# Designing a nanobody against a Puniceispirillum GCN5-related N-acetyltransferase

Target, the GCN5-related N-acetyltransferase: MTEITTKRLILRQATSRDKSTLVREIGAWDVARWLTRVPYPYTEHHADEFLHIIKDQPFNINIFRQHKLIGGVVLTTDADTQSYELGYWLGASHWGHGYATEAARAFLDIVQKTLDATYIKASYITGNEASAHVLNKLGFQETGTEETYCLPRKKMVTCVTLRLATNI

Starting nanobody, numbered sequentially rather than by an antibody scheme: EVQLVESGGGLVQAGESLRLSCAASGSISFFSFTGWYRQPPGKQREGVAAIANDDDTDYAESVKGRFAISKANAKNTVYLQMNSLRPEDTAVYYCKVFLGFRDYWGQGTQVTVSS

The predicted pose of the binder on its target:
Amino acid sequence: MTEITTKRLILRQATSRDKSTLVREIGAWDVARWLTRVPYPYTEHHADEFLHIIKDQPFNINIFRQHKLIGGVVLTTDADTQSYELGYWLGASHWGHGYATEAARAFLDIVQKTLDATYIKASYITGNEASAHVLNKLGFQETGTEETYCLPRKKMVTCVTLRLATNI
Amino acid sequence: EVQLVESGGGLVQAGESLRLSCAASGSISFFSFTGWYRQPPGKQREGVAAIANDDDTDYAESVKGRFAISKANAKNTVYLQMNSLRPEDTAVYYCKVFLGFRDYWGQGTQVTVSS
């Protein structure tokens, strides 16, 4: 996957040079507690596994600002239904600048032109107002709620579920 | 790549017990967690129980105290012990894992609880 450039950001795959920043940024509790599938504590071993896995996953990329990793954006897949789900995160010190919306919009523009999908799913843990706001700006509409396991919290949580219909 | 097969469902009377099994095609020690979900008739699929790699467990409020999740790594199997079953527990039950940024589901097993 070639890199994606926005007004302020570059979206590209992380490399081993980004490992320490990745561990620090996604491994902060203020970030990890909102991500149901991220191990906590997040270790260098977890980062090594991530860096290996993304080599075969063109839609699993990171968000860079001024050459520094600040977050990630990914499509996960459901093997049973072959559906796609948007995931994204930003390091806590990078919140409040519109970076998540900017990155996810550019990412989704490429995804919608590349993949033959009727819709894209998303979800957020109840109480994550920032994620709710981002998803609303991107045009996602709520479809319900579900109970799911949150690995960092080690407990079941309620998530709001949403979908985005592909345009034209 | 990962195959999950549920078994142990059936028709039972309220108050009875069932044990569901989820057999995995690979080592379950590689999964960060395994979850059990259910889909009641005409309703959305909902989470029921989960077990993490370190054996921590948690449950949906509606089943706490009645259901117990466990695993046997040597058998690559995750279990759901369902006690004191109620008609509201009637659903297709699925196991799920998340591995390599992909969700894997079993085919489901039907549990029907009659009064």

Every structure and every change in binding described here is a prediction, not a measurement.

## CDR3 and the target surface around Ile53 and Arg37

What happens on mutating the binder's leucine 99 to lysine and glycine 100 to threonine? In this CDR3 pair, Leu99 has no lasting target contact, while the Gly100 backbone hydrogen-bonds to target Gln57.

The modelled interface improves, and both mutations are kept. Thr100 retains the hydrogen bond and adds packing against target Ile53, while Lys99 finds no partner. Giving position 100 a side chain may be what helps, but the two effects cannot be separated.

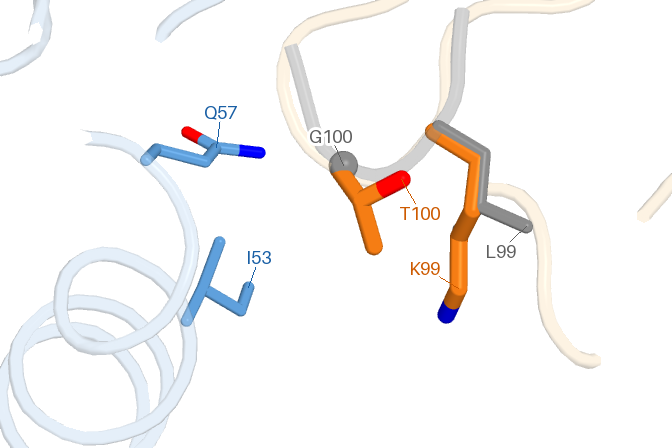
Glycine 100 to threonine and leucine 99 to lysine near target Ile53 and Gln57, with old side chains gray, new ones orange and target residues blue. Throughout, dashed lines are the polar contacts of just the one model drawn; the description keeps to bonds found in a majority of the models.

How does a candidate with serine 32 to glutamine and aspartate 103 to alanine fare? CDR1's Ser32 touches target Leu151. CDR3's Asp103 forms a salt bridge with target Arg37 and backbone hydrogen bonds with Thr77 and Ala79, but lies near the acidic Asp78 and Glu85.

Here the modelled interface deteriorates sharply, and the candidate is dropped. Gln32 still touches Leu151, whereas Ala103 loses its hold on the target. The salt bridge probably outweighs any relief from nearby negative charges.

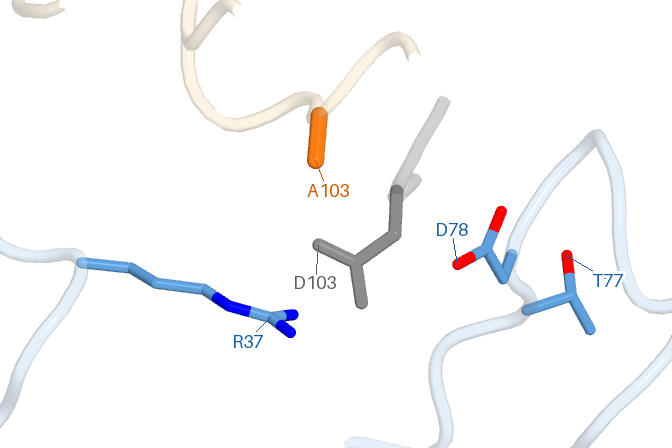
Aspartate 103 to alanine, with target Arg37, Thr77 and Asp78.

What about threonine 100 to alanine alone, where the binder meets target Ile53 and Gln57?

This improves the modelled interface, so Ala100 joins the best design so far. Both contacts survive, and binder Phe33 gains packing against target Arg37. A methyl group appears sufficient here, since the hydrogen bond comes from the backbone and needs no hydroxyl.

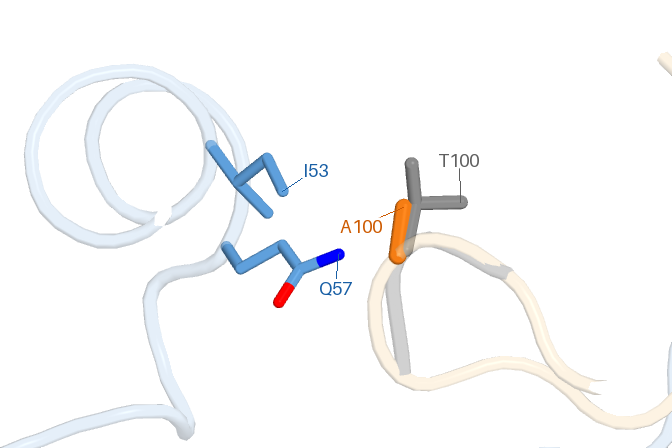
Threonine 100 to alanine, beside target Ile53 and Gln57.

## The target strands around Tyr149 and Lys154

What follows from phenylalanine 33 to tyrosine with tyrosine 104 to valine? CDR1's Phe33 rests against target Arg37, Tyr149 and Leu151, and CDR3's Tyr104 against target Ala79.

The modelled interface deteriorates greatly, and neither mutation stays. Tyr33 holds only Tyr149, Val104 has no stable contact, and binder Asp56 loses its salt bridge to target Lys154. Reduced packing is a plausible cause, though either mutation could be responsible.

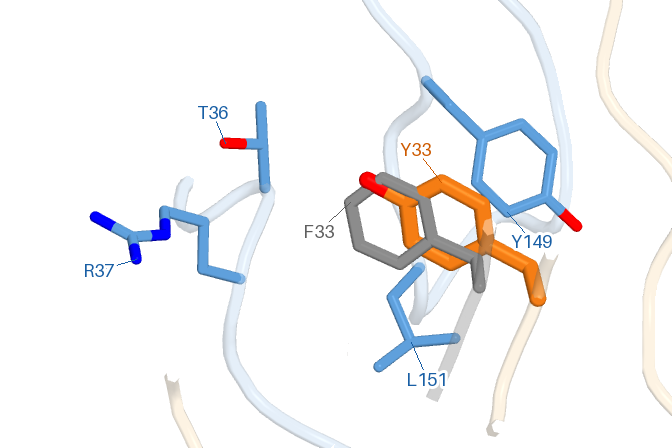
Phenylalanine 33 to tyrosine, among target Arg37, Tyr149 and Leu151.

Suppose the binder takes phenylalanine 33 to asparagine, aspartate 58 to asparagine, tyrosine 59 to leucine and tyrosine 104 to methionine. Phe33 and Tyr104 start with the same partners as before. In CDR2, Asp58 lies against target Lys155 and Met156, bonding to the latter's backbone, and Tyr59 grazes Met156. What results?

A large deterioration of the modelled interface rules this candidate out. Asn58 preserves the hydrogen bond, but Asn33 only skims the target, and Leu59 and Met104 make no firm contact. Removing aromatic surface probably costs too much packing.

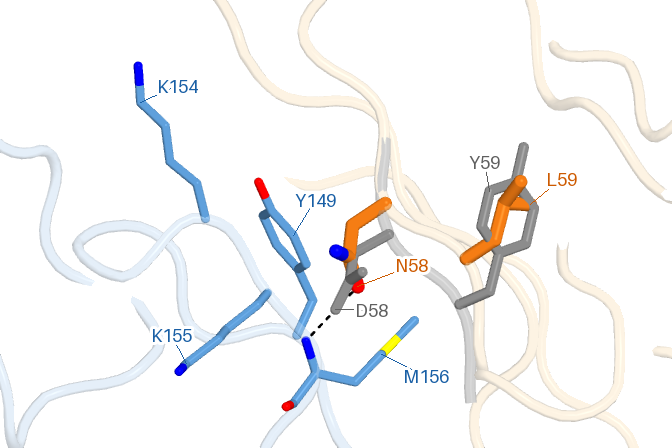
Aspartate 58 to asparagine and tyrosine 59 to leucine, near target Tyr149, Lys155 and Met156.

How do alanine 50 to methionine, aspartate 54 to glutamine, aspartate 56 to glutamine and phenylalanine 98 to tyrosine work together? In CDR2, Ala50 touches target Tyr149 and both aspartates pair with target Lys154. CDR3's Phe98 meets target Arg37 and Thr76.

The modelled interface deteriorates severely, so all are discarded. Met50 additionally reaches target Met156, but Gln54 disengages, Gln56 merely leans on Lys154, and Tyr98 keeps only Arg37. Framework Gly47 also loses its backbone bond to target Glu147. Neutralizing the lysine's partners is a likely contributor.

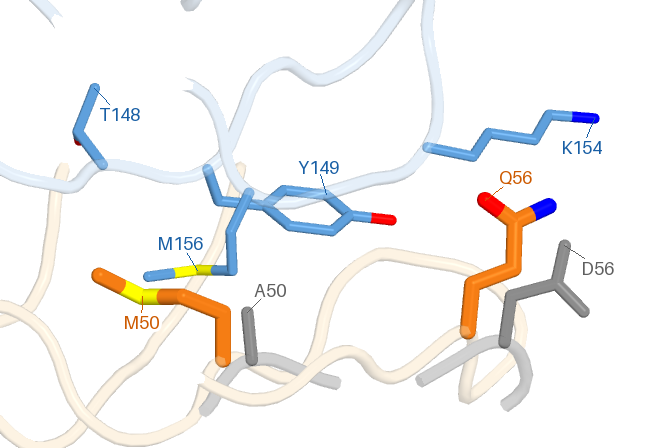
Alanine 50 to methionine and aspartate 56 to glutamine, with target Tyr149, Lys154 and Met156.

## The binder's aromatic residues and the target's Arg37 loop

What if phenylalanine 33 to tyrosine comes with arginine 102 to valine? Binder Phe33 contacts target Arg37, Tyr149 and Leu151, while CDR3's Arg102 lies against target Thr77 and Ala79.

With this pair the modelled interface deteriorates, and the best design so far stands. Tyr33 again holds only Tyr149, Val102 just brushes target Arg37 and Ile53, and binder Ala100 leaves target Ile53 and Gln57. New contacts, including binder Phe98 against Leu151, apparently fail to compensate.

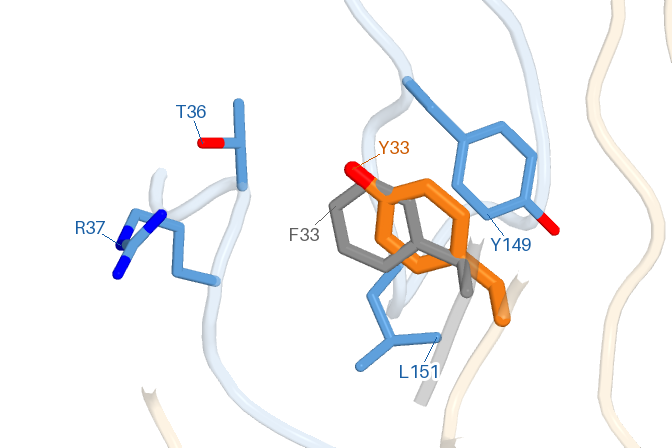
Phenylalanine 33 to tyrosine, beside target Thr36, Arg37, Tyr149 and Leu151.

What comes of alanine 52 to lysine with phenylalanine 101 to tryptophan? CDR2's Ala52 only grazes target Tyr149. CDR3's Phe101 nestles among target Phe50, Ile53, Gln57, Asn60, Val74 and Thr76, with a backbone bond to Thr77.

The modelled interface deteriorates drastically, and the candidate is rejected. The binder cannot be placed reliably, so there are no contacts to explain the result. Both side chains grow, which makes crowding one possibility.

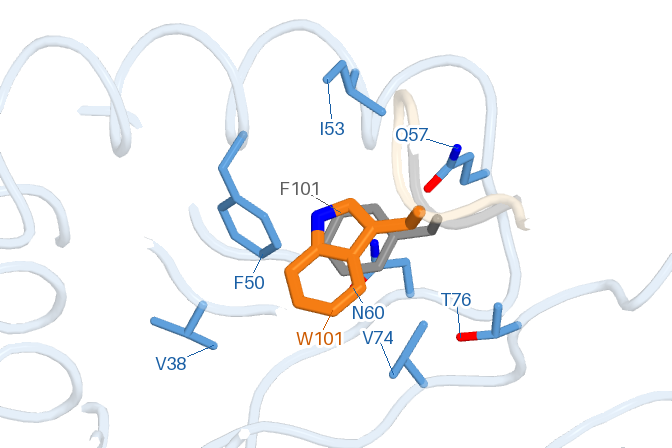
Phenylalanine 101 to tryptophan, with target residues including Phe50, Ile53 and Val74.

Now consider serine 32 to asparagine, phenylalanine 33 to tyrosine and threonine 34 to isoleucine in CDR1, plus aspartate 56 to glutamate in CDR2. Ser32 touches target Leu151, Phe33 has its earlier partners, Thr34 has none, and Asp56 pairs with target Lys154. Which way does this go?

The modelled interface improves, and all four mutations carry forward. Asn32 touches Leu151, Tyr33 holds both Tyr149 and Leu151, Ile34 stays out of contact, and Glu56 meets Lys154 without a salt bridge.

CDR3 also resettles: Phe98 gains target Leu151, Ala100 moves to target Glu49, and Phe101 reaches target Arg37 and Pro39. This rearrangement may explain the gain, but no single mutation can be credited. Tyr33 also appears in two rejected candidates, so its companions seem to matter.

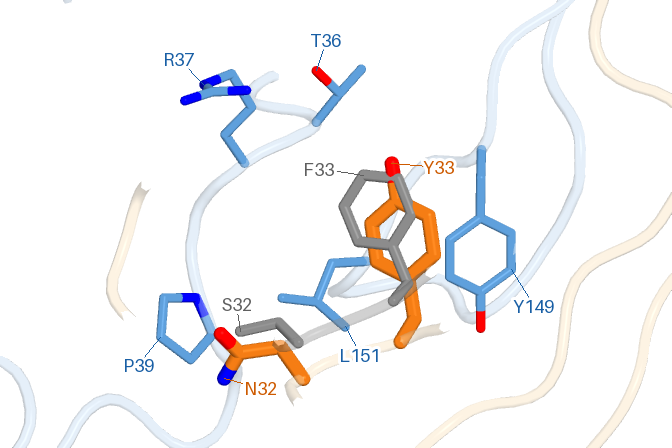
Phenylalanine 33 to tyrosine and serine 32 to asparagine, near target Arg37, Pro39, Tyr149 and Leu151.

How does this design respond to tyrosine 59 to proline, phenylalanine 98 to isoleucine, phenylalanine 101 to tryptophan and arginine 102 to tryptophan? Binder Tyr59 grazes target Met156, Phe98 meets target Arg37 and Leu151, and Arg102 touches target Ile53. Phe101 sits among target Pro39, Tyr42, Glu49 and Phe50, its backbone bonded to Arg37.

The modelled interface deteriorates steeply, and nothing is kept. The binder shifts, bringing Trp101 to target Val38, Val74 and Trp89, and Trp102 to target Gln57 and Thr76. Ile98 retains only Arg37, Pro59 has no partner, and binder Gly47 loses its backbone bond. The larger rings may not fit the previous arrangement.

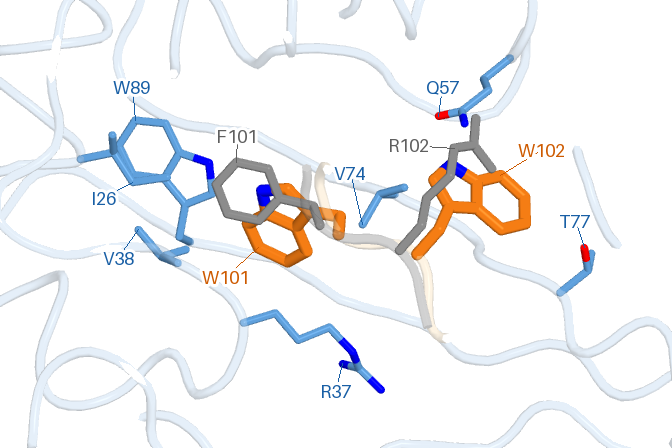
Phenylalanine 101 to tryptophan and arginine 102 to tryptophan near target Val38, Gln57, Val74 and Trp89, with the old binder overlaid on the new pose.

What do phenylalanine 98 to asparagine and aspartate 103 to serine do? Both CDR3 residues engage target Arg37, Asp103 by charge and Phe98 by packing that extends to target Leu151.

Together they make the modelled interface deteriorate heavily and are dropped. Asn98 hardly reaches Arg37, Ser103 trades the salt bridge for backbone bonds to target Thr77 and Ala79, and binder Phe101 releases Arg37 and Pro39. As with alanine at 103, a weaker grip on the arginine is the likely cost.

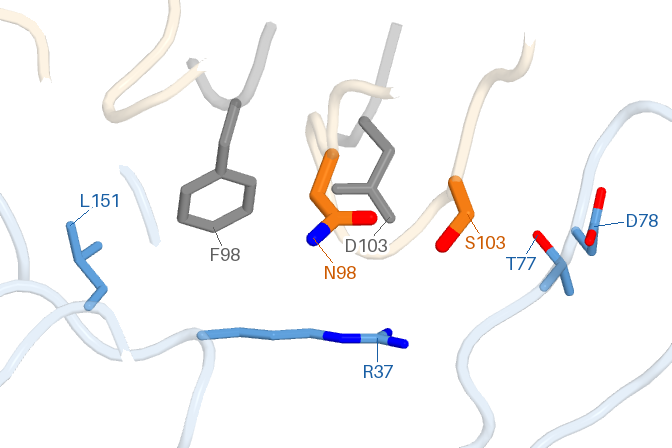
Aspartate 103 to serine and phenylalanine 98 to asparagine, with target Arg37, Thr77 and Leu151.

What is the effect of alanine 100 to aspartate, given that this CDR3 alanine now rests against target Glu49?

The modelled interface deteriorates, so alanine stays. Asp100 puts its carboxylate close to that of Glu49, and binder Arg102 loses target Ile53. Repulsion between the negative charges is the simplest explanation.

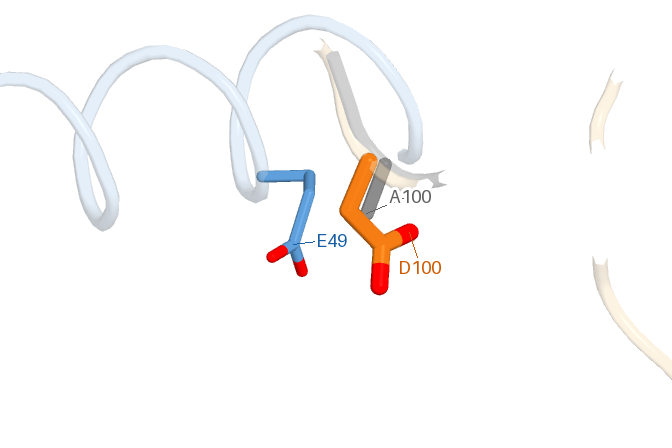
Alanine 100 to aspartate, beside target Glu49.

How about aspartate 54 to leucine with phenylalanine 101 to valine? Binder Asp54 forms a salt bridge with target Lys154, and the Phe101 ring contacts target Pro39, Tyr42, Glu49 and Phe50.

This candidate is set aside because the modelled interface deteriorates sharply. Leu54 finds no partner. Val101 keeps the backbone bond to target Arg37 but packs only against target Ile53. Losing the charge pair and losing the ring could each contribute.

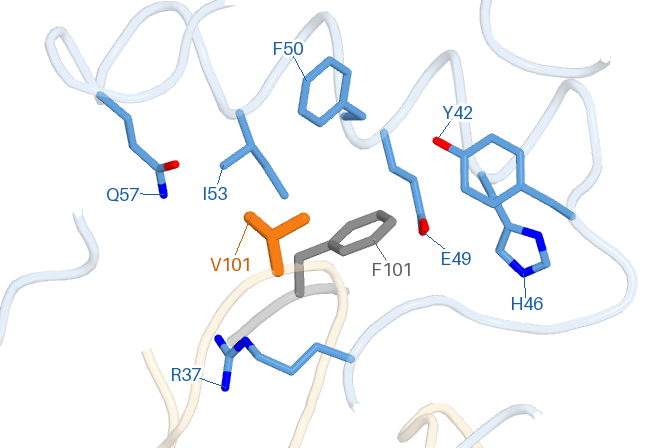
Phenylalanine 101 to valine, among target Arg37, Tyr42, Glu49, Phe50 and Ile53.

What happens with isoleucine 28 to leucine, phenylalanine 30 to glycine, asparagine 32 to aspartate and phenylalanine 98 to leucine? CDR1's Ile28 and Phe30 make no lasting contact, Asn32 touches target Leu151, and CDR3's Phe98 spans target Arg37 and Leu151.

The modelled interface is essentially unchanged, and the best design so far remains. Leu28 and Gly30 stay uninvolved, Asp32 keeps Leu151, and Leu98 keeps only Arg37. Binder Arg102 loses target Ile53. The lost contacts seem dispensable here, although opposing effects could cancel.

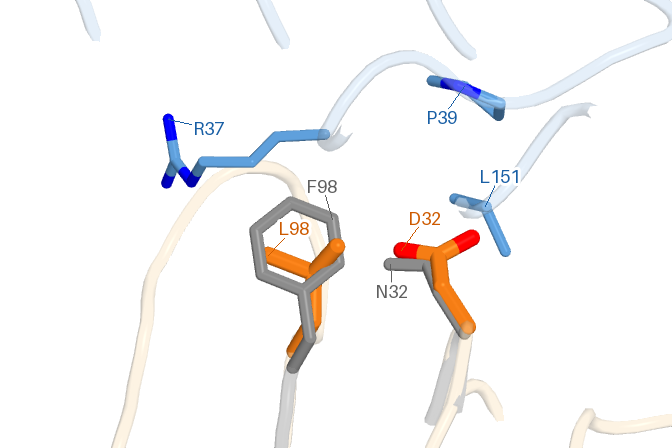
Phenylalanine 98 to leucine and asparagine 32 to aspartate, with target Arg37, Pro39 and Leu151.

## CDR2 and the target's Lys154 to Met156

What does glutamate 56 to arginine do where CDR2 lies against target Lys154?

It makes the modelled interface deteriorate and is not adopted. Arg56 still touches Lys154, but that lysine loses its salt bridge with binder Asp54 and its contact with binder Ala52. The added positive charge probably pushes it away from them.

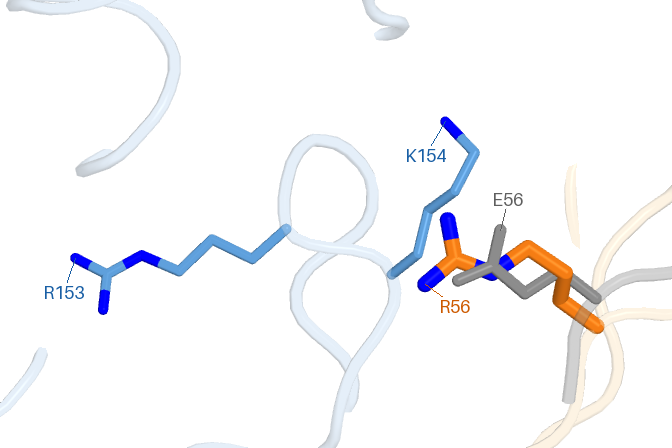
Glutamate 56 to arginine, near target Arg153 and Lys154.

And glutamate 56 to aspartate, at the same contact with target Lys154?

The modelled interface holds about level, so Glu56 stays. Asp56 packs against the lysine as glutamate does. Chain length seems to matter little here, suggesting that the earlier four-mutation gain owes more to CDR1.

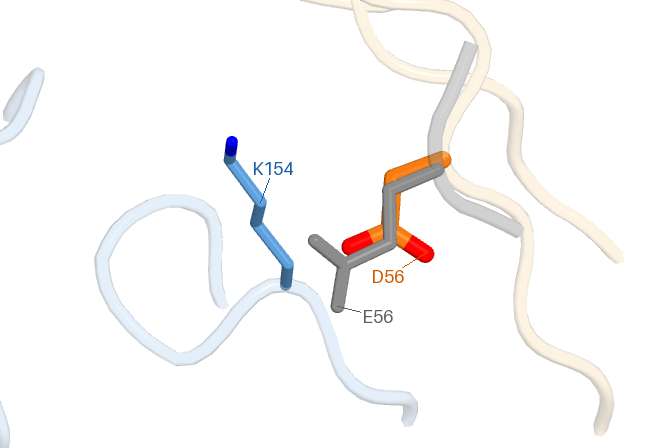
Glutamate 56 to aspartate, beside target Lys154.

How does alanine 52 to valine fare at another CDR2 position touching target Lys154?

A large deterioration of the modelled interface follows, and alanine is retained. Val52 meets target Tyr149 and Leu151, and the binder shifts. Its Asn32 and Tyr33 lose Leu151, and its Asp54 loses the salt bridge. The branched side chain seems to act as a wedge, gaining contacts at its neighbours' expense.

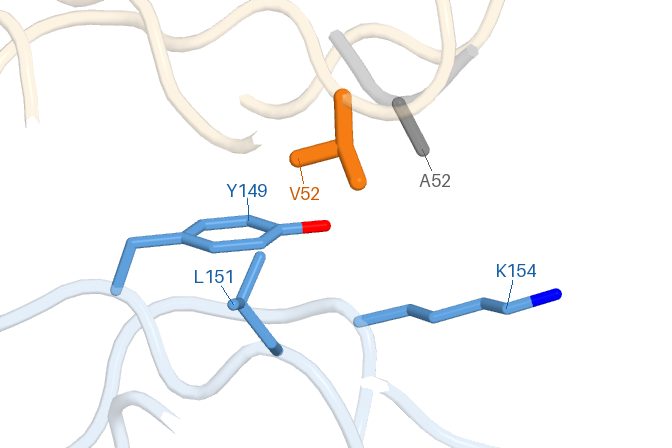
Alanine 52 to valine, with target Tyr149, Leu151 and Lys154.

What results from aspartate 58 to leucine with alanine 100 to valine? Binder Asp58 touches target Lys155 and hydrogen-bonds to the Met156 backbone, while binder Ala100 meets target Glu49.

The modelled interface deteriorates greatly, and both are discarded. No dependable placement emerges, so contacts cannot settle the cause. Leucine's side chain cannot hydrogen-bond, and valine may crowd Glu49, although the similarly sized threonine fits the earlier CDR3 arrangement.

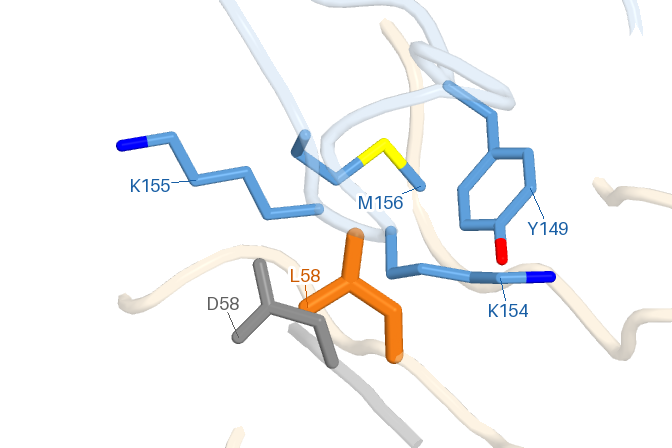
Aspartate 58 to leucine, near target Tyr149, Lys154, Lys155 and Met156.

## The whole interface

The best design overall carries serine 32 to asparagine, phenylalanine 33 to tyrosine, threonine 34 to isoleucine, aspartate 56 to glutamate, leucine 99 to lysine and glycine 100 to alanine. Its modelled interface is confidently predicted and greatly improved over the start.

Final sequence: EVQLVESGGGLVQAGESLRLSCAASGSISFFNYIGWYRQPPGKQREGVAAIANDDETDYAESVKGRFAISKANAKNTVYLQMNSLRPEDTAVYYCKVFKAFRDYWGQGTQVTVSS

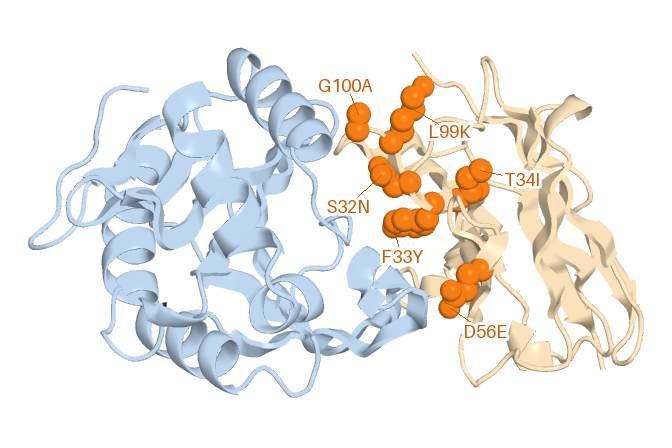
The final complex, with the target pale blue, the binder pale orange and side chains that differ from the start as orange spheres.

The predictions favor acidic binder residues facing the target's basic ones: Asp103 at Arg37, Asp54 and either acid at position 56 at Lys154, and Asp58 beside Lys155, bonded to the Met156 backbone. They also favor an aromatic residue at binder position 33 against target Tyr149 and Leu151, phenylalanine at 101 among target Pro39, Tyr42, Glu49 and Phe50, and phenylalanine or perhaps leucine at 98 against Arg37. Framework Tyr37 and Gly47 add hydrogen bonds to the target strand from Glu147 to Tyr149. Many of these preferences are inferred from combined mutations.

Single mutations give the clearest advice: the predictions favor alanine at binder positions 52 and 100. They argue against extra bulk at 52, a positive charge at 56 beside target Lys154, and a negative charge at 100 beside target Glu49.